A tryptophan on a β-strand, with leucines, valines and charged side chains for company, was the most distinctive residue of this site on a PGDYG domain-containing protein from Gammaproteobacteria.

Target sequence: MKAIKHTVCVRVEFAESNGVLNTREGAVSYRQGDAMMTGPSGERWPISRQRFEATYEPATSALGQGWYCKRPLVVDARQAISEERVYLRRGEGVLQARPGDWVVTAPDGGQWVVEQDIFAQTYALLDQADG

Starting design, an 82-residue minibinder: MSAAREAFRAVKEVLREKTGKAFEVEVEIRFRNGGPAVLEAYFDGKVVFTQDSRDLSDADEEELDDFIARFLRRVAAELKKQ

Here is the predicted structure of the unmutated complex.
């Protein structure tokens, strides 16, 4: 079935120079102009300027300056009936899906897992009557 | 080659150098209610490193690859200290 992720918005600053950012997942290098994201718990991570411009747009004025929202992505979604392992196609990581978790497939064929409660809060199933 | 694939190779190299054995290395991501996701590294089916990550509910495949790569680079660094 088709689903769309609710818009998620984050605070973004642009790097003024090259550098290294320490994240929960380790140190990551960034270049001048890269987008420096700040999550709701204060976590920071960089993405390249090119990827940022392809995937984010300025938030409405209600959120304020420096906020950007991820452009909507329509995906295929299915609930797992049993435990299954989902392998990331671009890398070699694995995600564990439990019964009731959602397996999501992007238009380019990439897959990942969203926990059942998280999916209910962050995705909307699309009405097929609109096509 | 993806960043995560390179990082998997690096961890396997460190393990071979330190132990003389080839290990199966896996990373699993677990989502938690009311908290950050957890990354777990397994060597031959046993969890040996665990780390919290930022909220990954918004992450796409490319972002997940980046997280795994960074986590495994950190694992490799920790193995070298031992």

All structures and effects on binding here were computed from a model's assessment of the interface, not measured. Each mutant was built on the running best and compared with it.

The first mutant, A4→S with S57→L, was a large predicted gain and became the running best. The starting design had no reliable placement on the target. Now S4, in the binder's first helix, hydrogen-bonded to the backbone of target E92, while L57, in the second, lay against target I118. Either contact may have helped settle the binder.

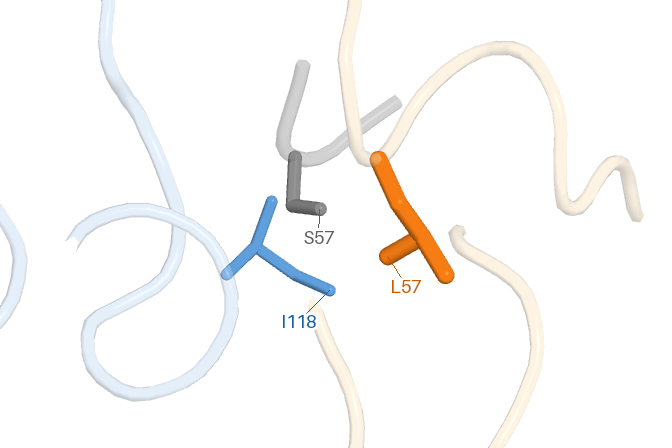
S57→L beside target I118, with the old binder overlaid on the new pose, the old side chain gray, the new orange and the target blue. Here and below, any dashes link polar atoms that lie close in one sampled model; the discussion ignores those that don't recur across predictions.

D60→L, D66→Y and I68→H were predicted to be very harmful. Binder loop residue D60 had formed a salt bridge with target K70, and D66, in the third helix, another with target R51, whereas I68 had made little contact. Losing both charge pairs probably explained why the binder could no longer be placed with confidence.

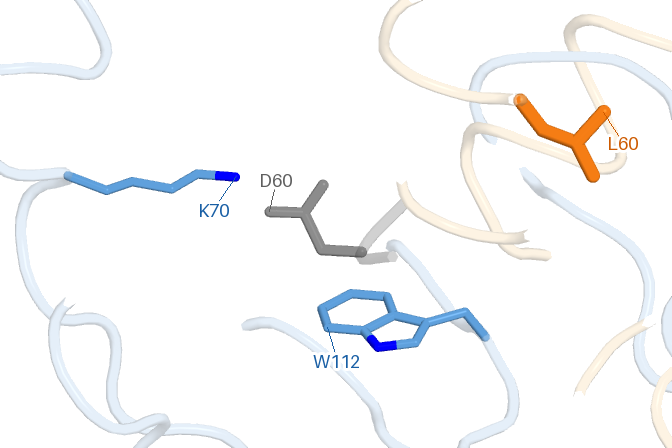
D60→L overlaid on the earlier pose, with target K70 and W112.

E28→V with D58→E was predicted to stabilize the complex and was kept. On the binder's first strand, V28 gave up a salt bridge to target R85 and a hydrogen bond to Q96. In the second helix, E58 retained a backbone hydrogen bond to target K5 but lost the salt bridge. These losses did not explain the gain, though new contacts elsewhere with target G91 and L95 may have contributed.

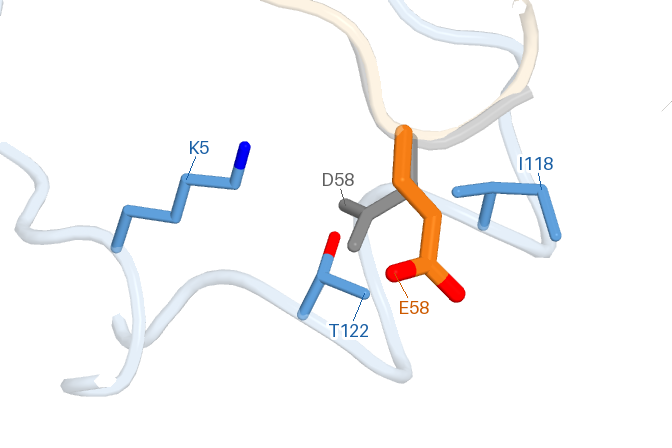
D58→E with target K5, I118 and T122.

F31→E with N33→E brought a large predicted loss. In a binder loop, F31 had rested on target L95, V113 and E115, and N33 had hydrogen-bonded to target R98. No credible pose remained, perhaps because a carboxylate suited that partly greasy, partly acidic patch poorly.

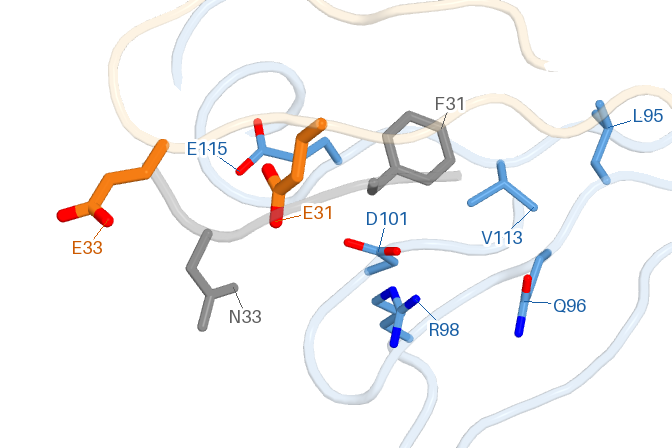
F31→E and N33→E with target L95, R98, V113 and E115.

R5→V with D55→Y was predicted to be harmless but was not adopted. Binder V5 still touched target G91 and E92, without arginine's hydrogen bond. Replacing binder D55 removed both a salt bridge to target R24 and an unfavorable approach to E25, effects that may have offset each other.

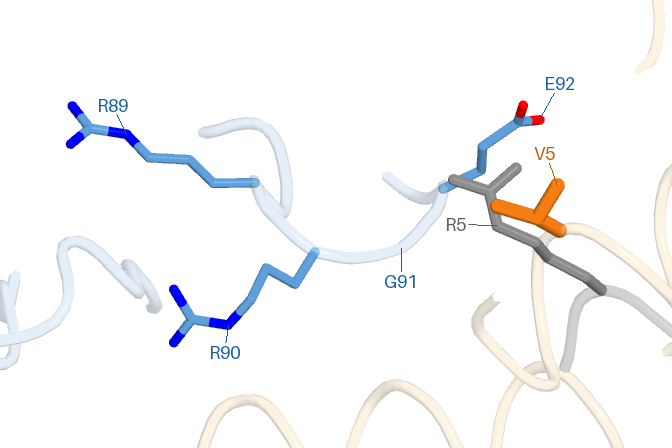
R5→V beside target R89, R90, G91 and E92.

F8→L, D60→L and E61→R were predicted to destabilize the complex severely, leaving no dependable pose. Binder F8 had touched target E92, and E61 had hydrogen-bonded to the backbone of target R89 and R90. Removing binder D60 again, while reversing a charge beside those arginines, probably spoiled the match with this basic surface.

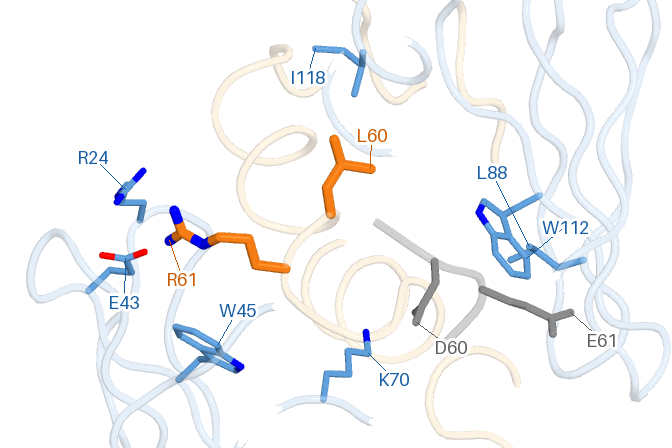
E61→R and D60→L overlaid on the earlier pose, with target residues including K70, L88 and W112.

Q51→R with R70→L gave a predicted gain and was carried forward. Both old side chains had only grazed the target. Binder R51, on the third strand, now paired with target E25 and hydrogen-bonded to the R24 backbone, while binder L70 settled against target E25 and V28. Charge pairing and nonpolar packing could both have helped.

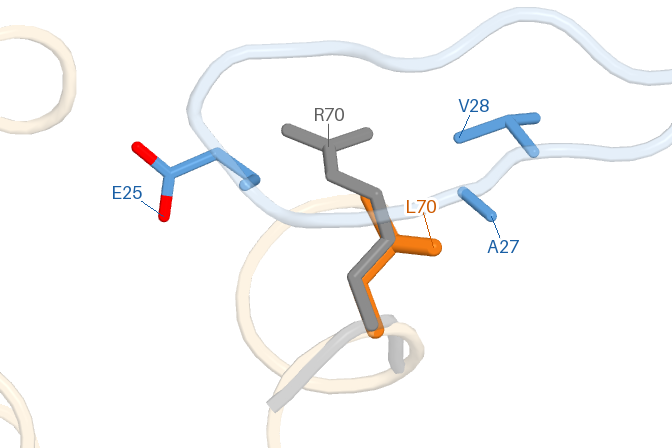
R70→L with target E25, A27 and V28.

V28→L with E63→D was predicted to be harmful. Binder L28 leaned on target V94, and D63 bridged to target R51 as well as K70. These added contacts did not account for the result, although binder E26 lost its packing on target V94.

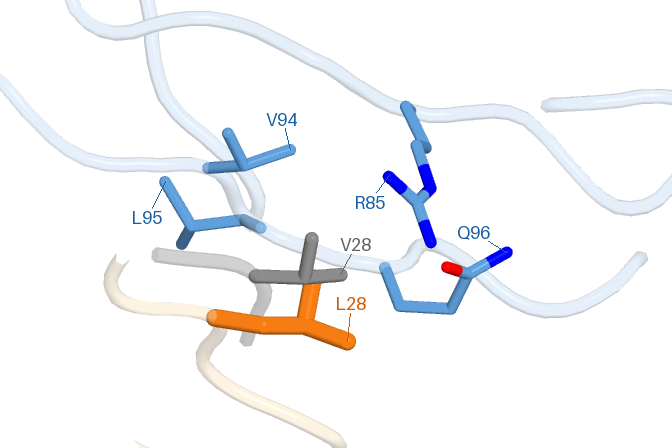
V28→L with target R85, V94, L95 and Q96.

L57→K, D65→N and F67→K produced a predicted loss. Binder K57 kept contact with target I118 and added a salt bridge to E115. Binder position 65 stayed peripheral, and K67 merely brushed target E25, where phenylalanine had packed. The new charge pair may not have repaid the removal of two hydrophobic side chains.

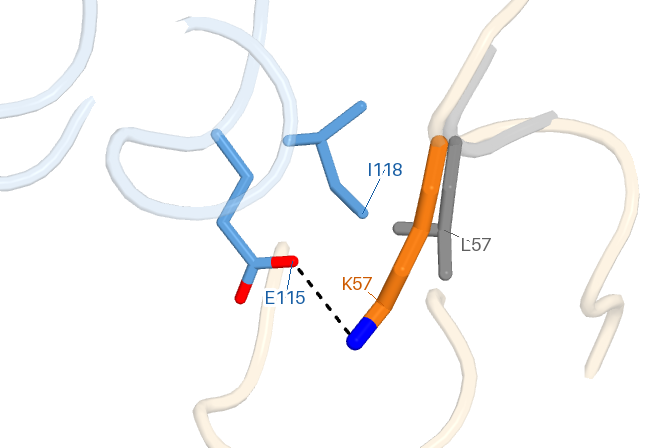
L57→K with target E115 and I118.

S4→N with D65→S was predicted to be neutral, so the running best stood. Binder N4 preserved the hydrogen bond to target E92, and S65 added one to the backbone of target R90. Packing lost elsewhere, on target E92 and L88, may have cancelled any benefit.

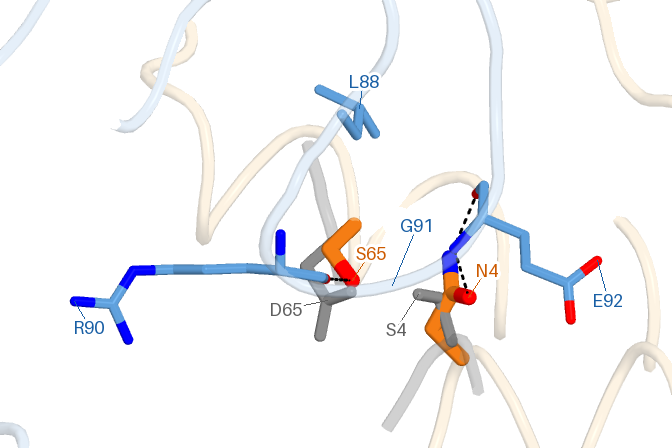
S4→N and D65→S with target L88, R90, G91 and E92.

For E63→R with F67→P, the predicted loss was large, and the binder's placement became uncertain. Binder E63 had paired with target K70, and F67 had lain against target E25. Arginine probably repelled the lysine, while proline, lacking a backbone NH, may have disrupted the third helix.

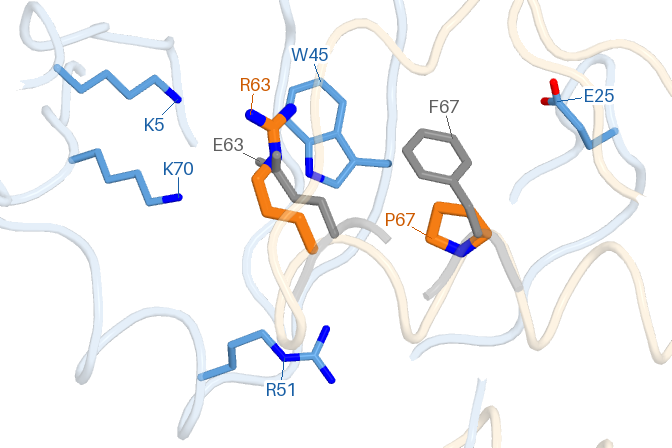
E63→R and F67→P with target residues including E25, W45 and K70.

F8→M, I29→E and E62→R were predicted to be strongly destabilizing, with no convincing pose. Binder F8 had contacted target E92, I29 had covered target L95 while making backbone hydrogen bonds to V94 and Q96, and E62 had bridged to target R51. A charge against leucine and a reversed salt bridge were both plausible causes.

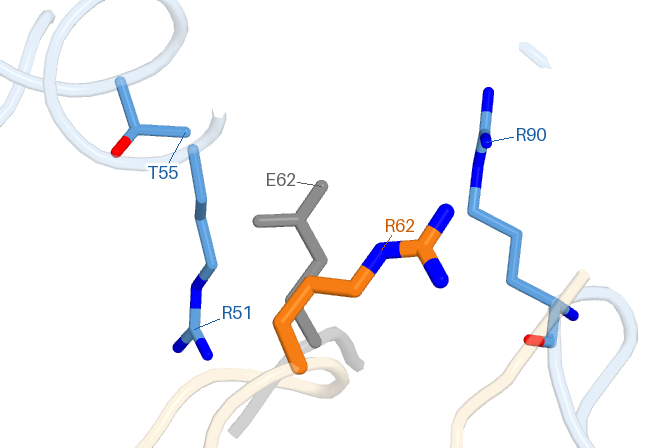
E62→R overlaid on the earlier pose, with target R51, T55 and R90.

E26→I with E58→Q was a large predicted loss. On the binder's first strand, I26 still touched target V94 but could not form glutamate's salt bridge with R85. Binder position 58 left target K5 and T122 for V8, V10, P40 and K70, suggesting a shifted pose.

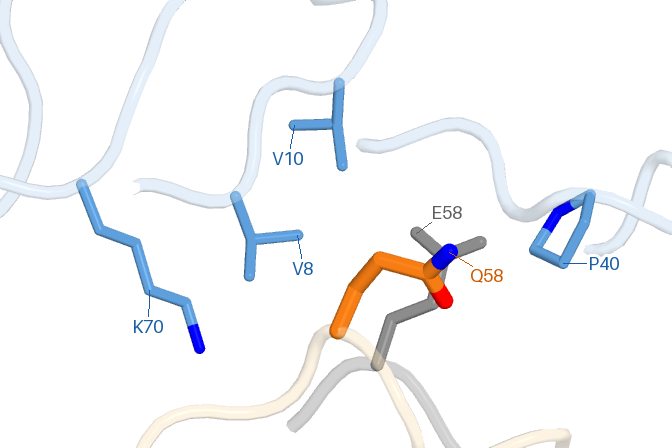
E58→Q with target V8, V10, P40 and K70, the old binder overlaid on the new pose.

E26→V with L57→I was predicted to be very harmful. Binder I57 still met target I118, but V26 lost the bridge to target R85, and binder S4 lost its hydrogen bond to target E92. Both mutants lacking E26 thus pointed to its charge as useful, although neither changed it alone.

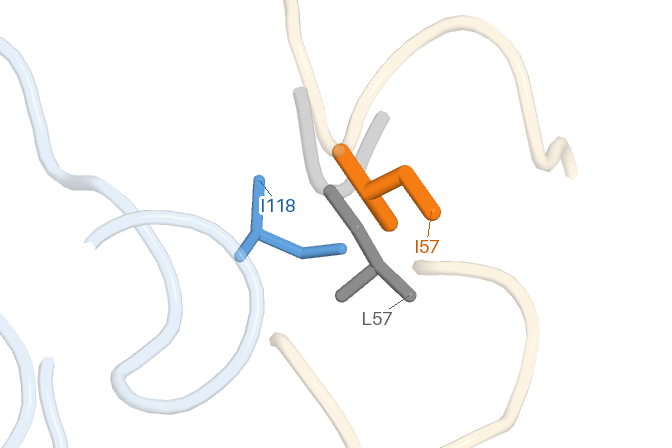
L57→I beside target I118.

V28→E with L64→A was predicted to destabilize the complex greatly. Binder E28 regained its salt bridge with target R85. In the third helix, L64 had reached target L88, L95 and W112, and alanine fell short of L95. Underfilling that hydrophobic patch was a likely cost.

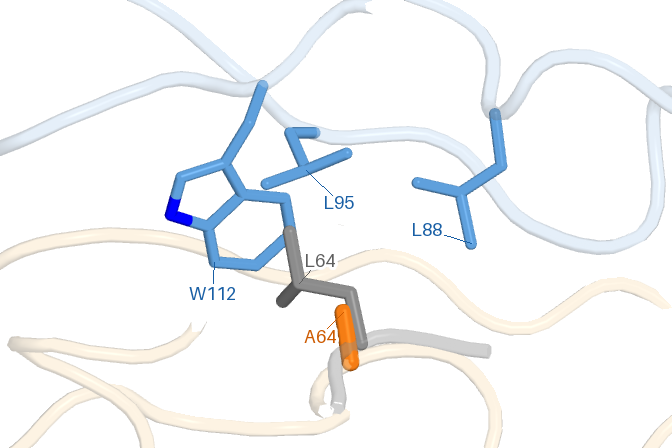
L64→A with target L88, L95 and W112.

F8→N with V27→R led to a large predicted loss. Binder N8 still touched target E92, and R27 added a salt bridge to it while keeping the backbone bond to target V94. Those contacts offered little explanation. Packing on target V94 and E25 was lost elsewhere, and replacing two hydrophobic residues may have unsettled the binder's fold.

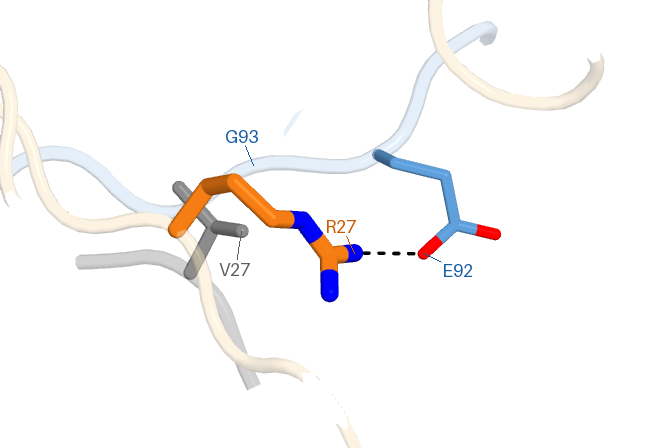
V27→R with target E92 and G93.

I29→V, S53→N and E58→T were predicted to be helpful and were kept. Binder V29 preserved the strand pairing and the contact with target L95. N53 packed against target E43, whereas serine had only skimmed E25, and T58 held the backbone bond to target K5 while leaving T122. New packing, also seen elsewhere on target R90, E25 and S41, may have supplied the gain, but no edit was isolated.

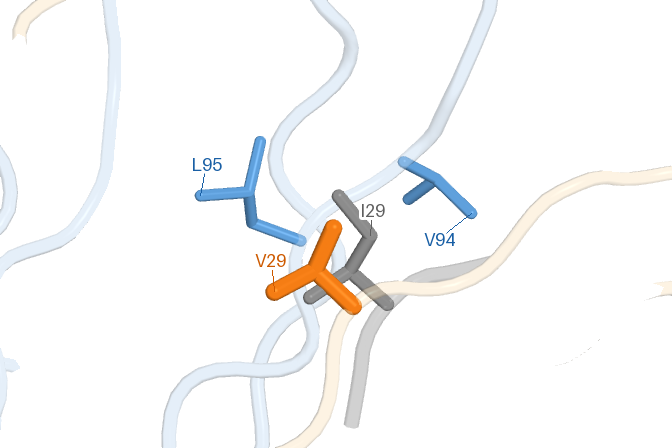
I29→V with target V94 and L95.

That mutant was the overall best, with a confidently modelled interface and a large predicted gain over the start. It carried A4→S, E28→V, I29→V, Q51→R, S53→N, S57→L, D58→T and R70→L.

Final sequence: MSASREAFRAVKEVLREKTGKAFEVEVVVRFRNGGPAVLEAYFDGKVVFTRDNRDLLTADEEELDDFIALFLRRVAAELKKQ

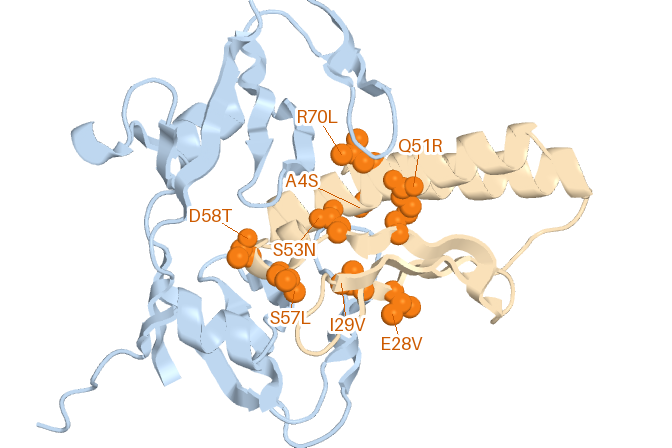
The final complex, with the target pale blue, the binder pale orange and side chains that differ from the start as orange spheres.

Because edits always came in groups, the preferences at single positions remained inferences. The predictions favored a binder strand that paired its backbone with target V94 and Q96, with compact hydrophobic residues at binder positions 27 to 29. Around it they favored nonpolar contacts: binder F31 on target V113, L57 on target I118, L70 on target V28, and L64 across target L88, L95 and W112.

They also favored acids at binder positions 26, 60 to 63 and 66, facing target R85, K5, K70, R90 and R51, and an arginine at binder position 51 facing target E25. Serine or asparagine at binder position 4 could hydrogen-bond to the backbone of target E92. The predictions disfavored removing or reversing those acids, putting charges on the hydrophobic patches, shrinking binder L64 and placing proline in the third helix. An extra salt bridge did not rescue mutants that also gave up hydrophobic side chains at binder positions 27, 57 or 64.